Client: My target is a Bet v I/major latex protein domain-containing protein, and I have a 73-residue minibinder for it.

Target: MSLHGKLVSEIEIKCDGDIFYEVYRHRPHHISTMSPNNIQNVDVHEGEWGTVDSVIFWNFIHDGKEVVAKEKVEEIDEENKLIKKKIIEGDILEYYKSFYITVHVETKGENNLVTLIIEYEKKNANVPDPHTFMELILNVTKDIENYHIK

Starting binder: KDFKLRAELYPIDEETGKEITIEIVLKYDGKTGELTLQPSTNTDEPSEEIKKLAEDKYKSVLKIKKLLLKYVN

Predicted starting complex, target first:
């Protein structure tokens, strides 16, 4: 039974990779200003921004519907600019037993690479792969990039 | 602008009891505009069940390629 899966997107960005990482780690609440069509609100519900075990609340548009989720920050690797988060609350957990999101940023001279990883386990075989979630995160990535290019 | 999507799933092969990795890689070359979609597995002799899962996953990724092309523009 193939209920466990992984989606990995790799995309080159034109903005500063350290700034991109800083947004996701330390000031994700500014993302609602950068990507207002996708992200309505981001708030810290437990702990502090940029810390392991903090709980971050997201209000966003997915498939044309306003939805909410909470994620717990499970891993931060500052040296490699990597953040791994687990969805702990939200309507998506009606369909998935587990749902993880990793943001990884690499800076190599002028080449800035963002790797977005979704790791998931479906509750049953009828659950679709989370491609629309990956599309959402890619759209947010593009909006963050565009906000910081000028 | 280059783009790469890798989709993986990890079925258990009923005949061997071992976990198999099925991988579908979609690549967009921003210089040429070329888009490729390449399936693979980590076994040379996949069972018919694994072949069917790989085919189904390939079709799933294929359905979303039009949406992903919007992102790279």
């Amino acid at each position: 039974m193939s209920l466990h899966g992984k989606l990995v997107s790799e995309i080159e960005i034109k903005c500063d990779g350290d700034i991109f990482y800083e947004v996701y780690r330390h000031r994700p609440h500014h993302i609602s200003t950068m990507s207002p069509n996708n992200i309505q609100n981001v708030d810290v519900h437990e702990g502090e921004w940029g810390t392991v075990d903090s709980v971050i609340f997201w209000n966003f548009i997915h498939d044309g519907k306003e939805v909410v989720a909470k994620e717990k920050v499970e891993e931060i690797d500052e040296e490699n600019k990597l953040i791994k988060k687990k969805i702990i609350e939200g309507d998506i957990l009606e369909y998935y037993k587990s749902f993880y999101i990793t943001v990884h940023v690499e800076t190599k001279g002028e080449n800035n690479l963002v790797t977005l990883i979704i790791e998931y386990e479906k509750k049953n075989a009828n659950v679709p792969d989370p491609h629309t979630f990956m599309e959402l995160i890619l759209n947010v990535t593009k909006d963050i990039e565009n906000y910081h290019i000028k | 602008k280059d783009f790469k999507l890798r989709a993986e799933l990890y079925p258990i092969d009923e005949e061997t009891g071992k976990e198999i990795t099925i991988e579908i890689v979609l690549k967009y070359d921003g210089k040429t505009g070329e888009l490729t979609l390449q399936p693979s597995t980590n076994t040379d002799e996949p069972s018919e069940e694994i072949k069917k899962l790989a085919e189904d996953k390939y079709k799933s990724v294929l359905k979303i390629k039009k949406l992903l092309l919007k992102y790279v523009n």

Where does the binder sit?

Consultant: Its first strand pairs with a strand near the target's N-terminus, and its helix lies against a neighbouring target helix and loop. All structures and binding outcomes here are computed, not measured.

Client: As a first step, does T41I/L67I/Y71I improve recognition of the target?

Consultant: Yes, predicted recognition improves, making this the current lead. On the binder's helix, I67 rests against target E135, which leucine only grazed. I71 keeps tyrosine's packing on target L138 and N139 and adds E135, giving up I11, K142 and a hydrogen bond. Position 41, in the third strand, makes no lasting contact either way. No single mutation can take the credit.

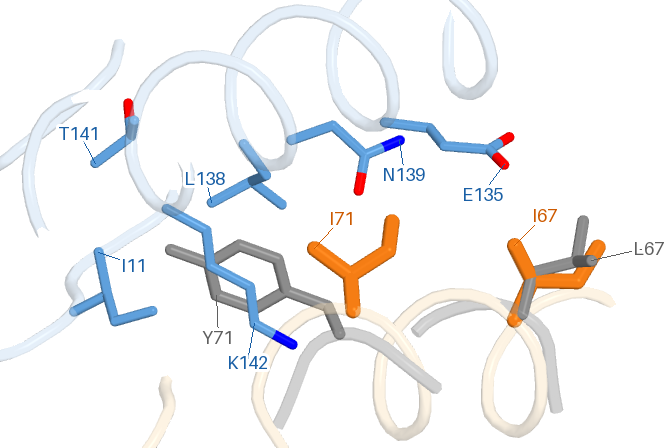
Y71I and L67I near target E135, L138 and N139, with old side chains gray, new ones orange and target residues blue. Here and below, any dashes link polar atoms that lie close in one sampled model; the text counts only contacts that most of the models share.

Client: Does L53M/L68V make it a better binder?

Consultant: No, a far worse one is predicted. Both helix leucines only brush the target, at M1 and L138 respectively, yet the variant has no reliable placement. Those light contacts don't explain the loss.

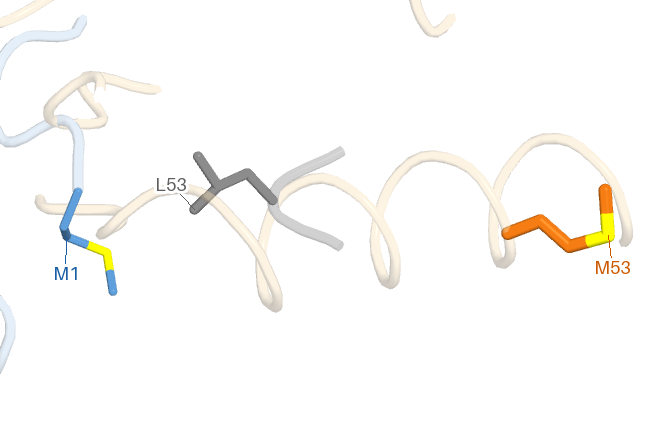
L53M near target M1, with the variant laid onto the earlier design's pose.

Client: Would ordering K4W give me a better binder than I have now?

Consultant: No, expect a worse one. This first-strand position keeps its backbone pairing with target E10, and tryptophan adds a hydrogen bond there and packing on target V8. Binder L5 loses target S9, but the cause is unclear.

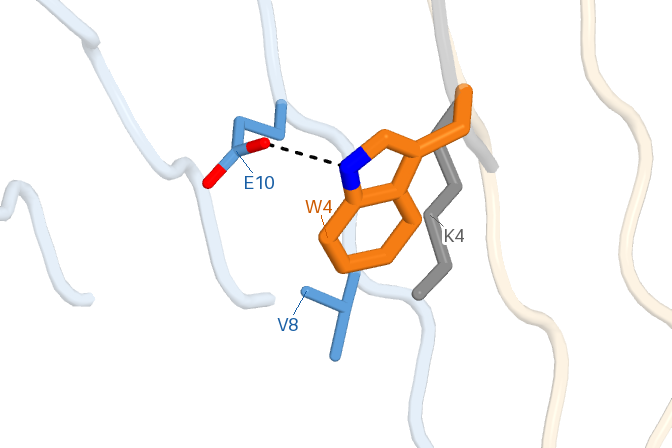
K4W beside target V8 and E10.

Client: Does L5E/R6K improve recognition?

Consultant: No, predicted recognition worsens sharply. E5 hydrogen-bonds to target S9, while binder K6 keeps the backbone pairing with target V8 but loses arginine's packing there. Placing a charge where leucine packed may cost more than the new bond repays.

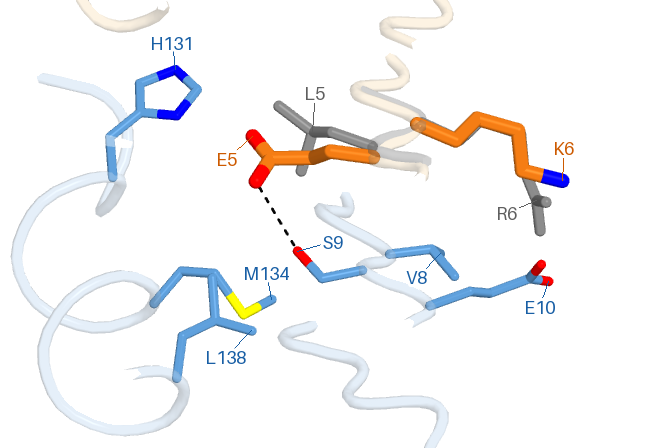
L5E/R6K with target V8, S9, M134 and L138.

Client: Does F3N make this a better binder?

Consultant: No, a much worse one in the prediction. From the first strand, F3 packs against target S9, I11 and L138; with asparagine, no dependable complex emerges. A small polar group probably cannot bridge that largely hydrophobic patch.

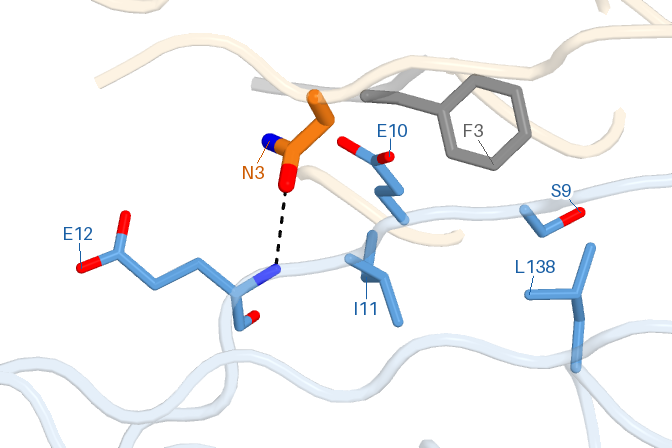
F3N among target S9, I11 and L138.

Client: Would ordering K1E/F3N give me a better binder?

Consultant: No, expect a far worse one, again without a trustworthy pose. Glutamate replaces the terminal lysine that forms a salt bridge with target E145, but F3N alone is already enough for such a loss.

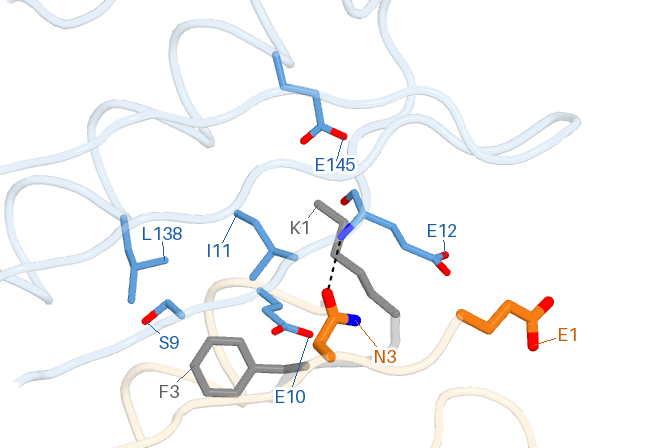
K1E/F3N with target I11, L138 and E145.

Client: Does K1G/Y10F improve recognition?

Consultant: Yes, modelled recognition improves, and this becomes the current lead. Glycine gives up target I11 and the E145 salt bridge, while binder D2 gains packing on target E12. In the loop, F10 keeps tyrosine's contacts with target S2, H4, G5 and K6. The contacts don't reveal which mutation helps.

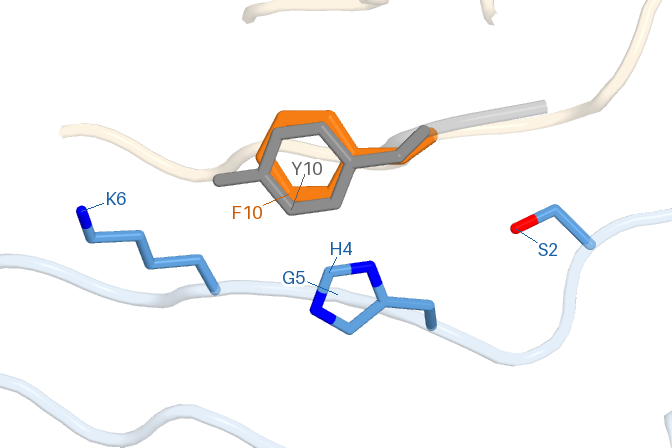
Y10F beside target S2, H4, G5 and K6.

Client: Does I71T make it a better binder?

Consultant: No, a worse one is predicted. Threonine still meets target L138 and N139 but loses E135, although binder V72 picks up L138. This end of the helix seems to prefer isoleucine's larger nonpolar surface.

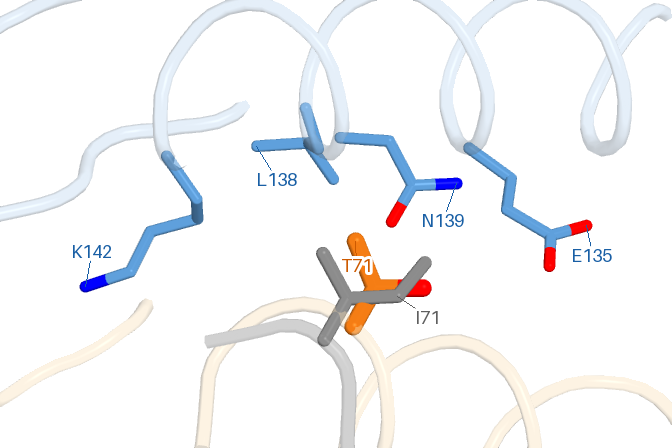
I71T against target E135, L138 and N139.

Client: Would ordering D2S give me a better binder?

Consultant: Yes, a far better one by prediction, and it becomes the current lead. Serine keeps the backbone pairing with target E12 and removes a negative charge beside that glutamate, which plausibly relieves repulsion. Elsewhere, binder L9, L53 and D56 gain contacts with target Y120, A125 and K122 respectively, while binder F3 and R6 lose some packing.

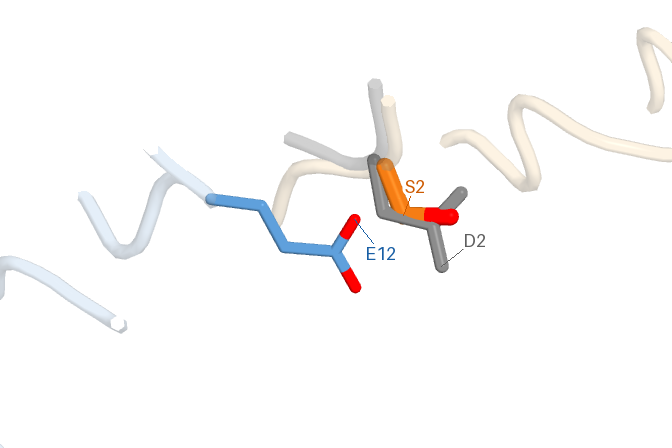
D2S beside target E12.

Client: Does L9V/E14F improve recognition?

Consultant: No, computed recognition is far worse. The shorter valine loses the first strand's contact with target Y120, while loop position 14 touches target M1 either way. Binder L53 and D56 also lose contacts, so the disturbance may spread to the helix.

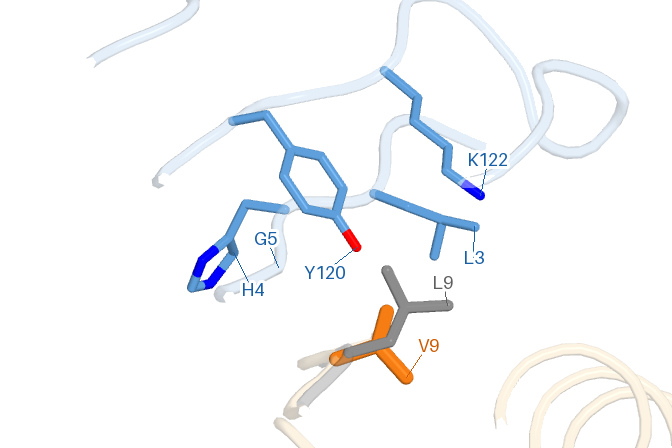
L9V near target H4, G5 and Y120.

Client: Does going back with F10Y make this a better binder?

Consultant: No, it is predicted to be about the same, so F10 stays. Both residues pack against target H4 and pair with its backbone, suggesting the hydroxyl matters little. Binder L9 loses target Y120 here too, so that loss alone is unlikely to explain the previous step.

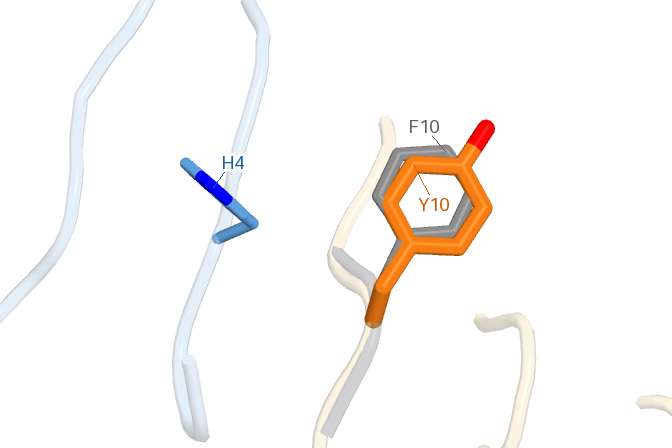
F10Y beside target H4.

Client: Would ordering K4R/K57M give me a better binder?

Consultant: No, expect an equivalent one, so the current lead stands. Arginine keeps lysine's contacts with target E10. On the helix, M57 still lies against target D129 but loses the salt bridge to it and the hydrogen bond to target Y120. Those links look dispensable, unless arginine compensates.

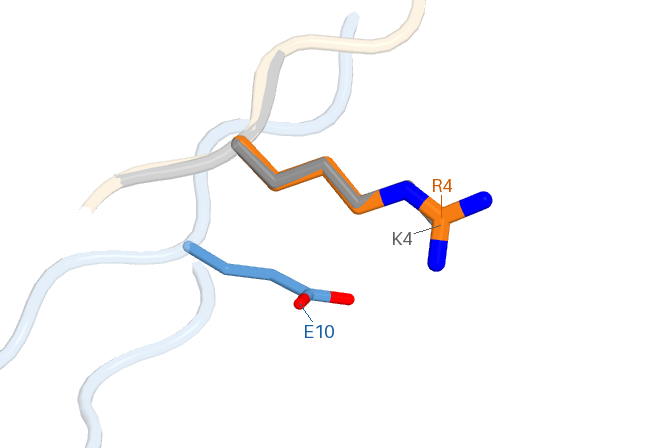
K4R beside target E10.

Client: Does I12W improve recognition?

Consultant: No, predicted recognition is essentially unaffected, and I12 stays. This loop isoleucine only skims target M1 and S2. Tryptophan gains a backbone hydrogen bond with target S2, but its ring finds no steady packing.

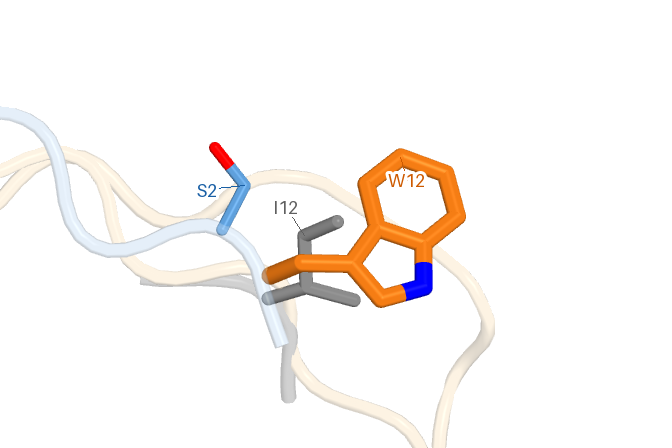
I12W beside target S2.

Client: Does R6E/A7K make it a better binder?

Consultant: No, a far worse one is predicted, with no convincing placement. In the current lead, R6 pairs with the backbone of target V8, and A7 lightly touches target K6 and L7. A long, charged lysine might crowd the paired strands, though the charge reversal could also contribute.

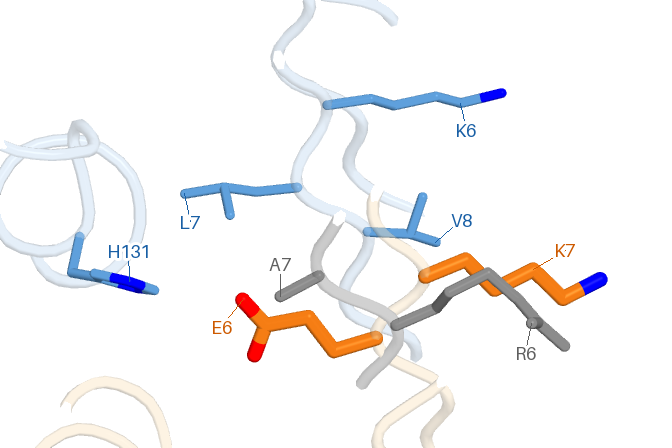
R6E/A7K with target K6, L7, V8 and H131.

Client: Would ordering Q38D/L53I give me a better binder?

Consultant: No, expect a much worse one. Position 38, in the third strand, has no steady target contact before or after. I53 loses target A125, and binder D56 and S60 lose contacts further along the helix. Both steps that replace L53 fare badly, hinting that its shape matters, but neither isolates it.

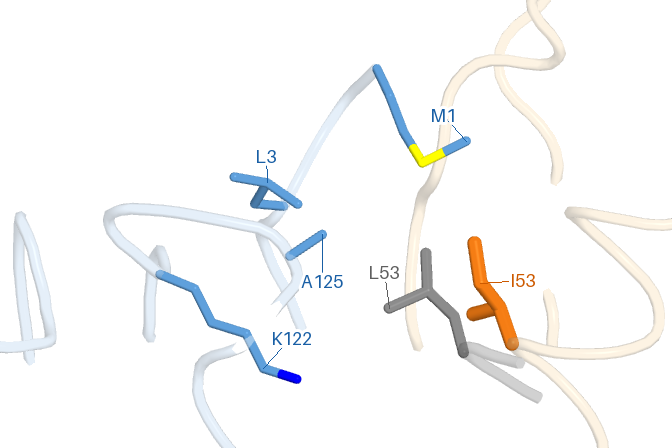
L53I near target M1, L3, K122 and A125.

Client: Does E8T/I64Q improve recognition?

Consultant: No, modelled recognition worsens. T8 keeps the backbone pairing with target K6. On the helix, I64 nestles against target L7, H131 and M134, whereas glutamine retains only H131, probably because an amide suits that greasy patch poorly. Binder S2, F3 and L9 also lose contacts.

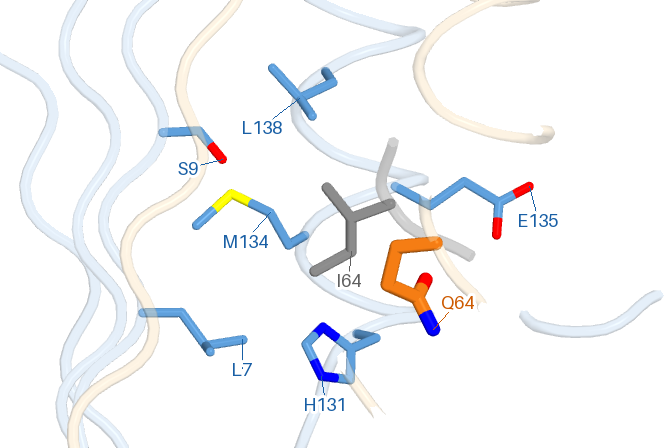
I64Q among target L7, H131 and M134.

Client: Which design ranks best overall?

Consultant: The one carrying K1G/D2S/Y10F/T41I/L67I/Y71I. It is predicted to bind far better than the start, with a confidently modelled interface.

Final binder: GSFKLRAELFPIDEETGKEITIEIVLKYDGKTGELTLQPSINTDEPSEEIKKLAEDKYKSVLKIKKILLKIVN

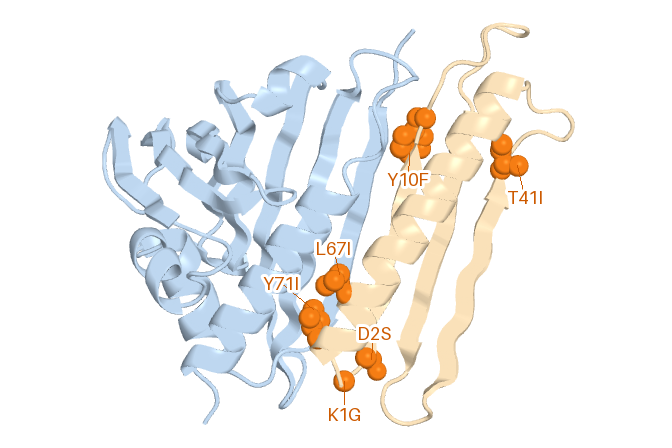
The final complex, with the target pale blue, the binder pale orange and side chains that differ from the start as orange spheres.

Client: So what does this target want from a binder?

Consultant: The predictions favor backbone pairing from binder positions 2, 4, 6, 8 and 10 to target E12, E10, V8, K6 and H4. The clearest preferences are serine over aspartate at 2, beside target E12, and phenylalanine over asparagine at 3, against target I11. Lysine, and probably arginine, suits 4, and either phenylalanine or tyrosine serves at 10.

On the helix, they favor aliphatic side chains: L53 against target A125, I64 against target L7 and M134, and I67, L68 and I71 around target L138. Of these, only 71 is changed on its own. The case for keeping binder L5, R6, A7 and L9 likewise rests on combined mutations.

They disfavor tryptophan at 4, acid next to target E12, and polar replacements for the hydrophobic residues at 3 and 71, and probably at 5 and 64.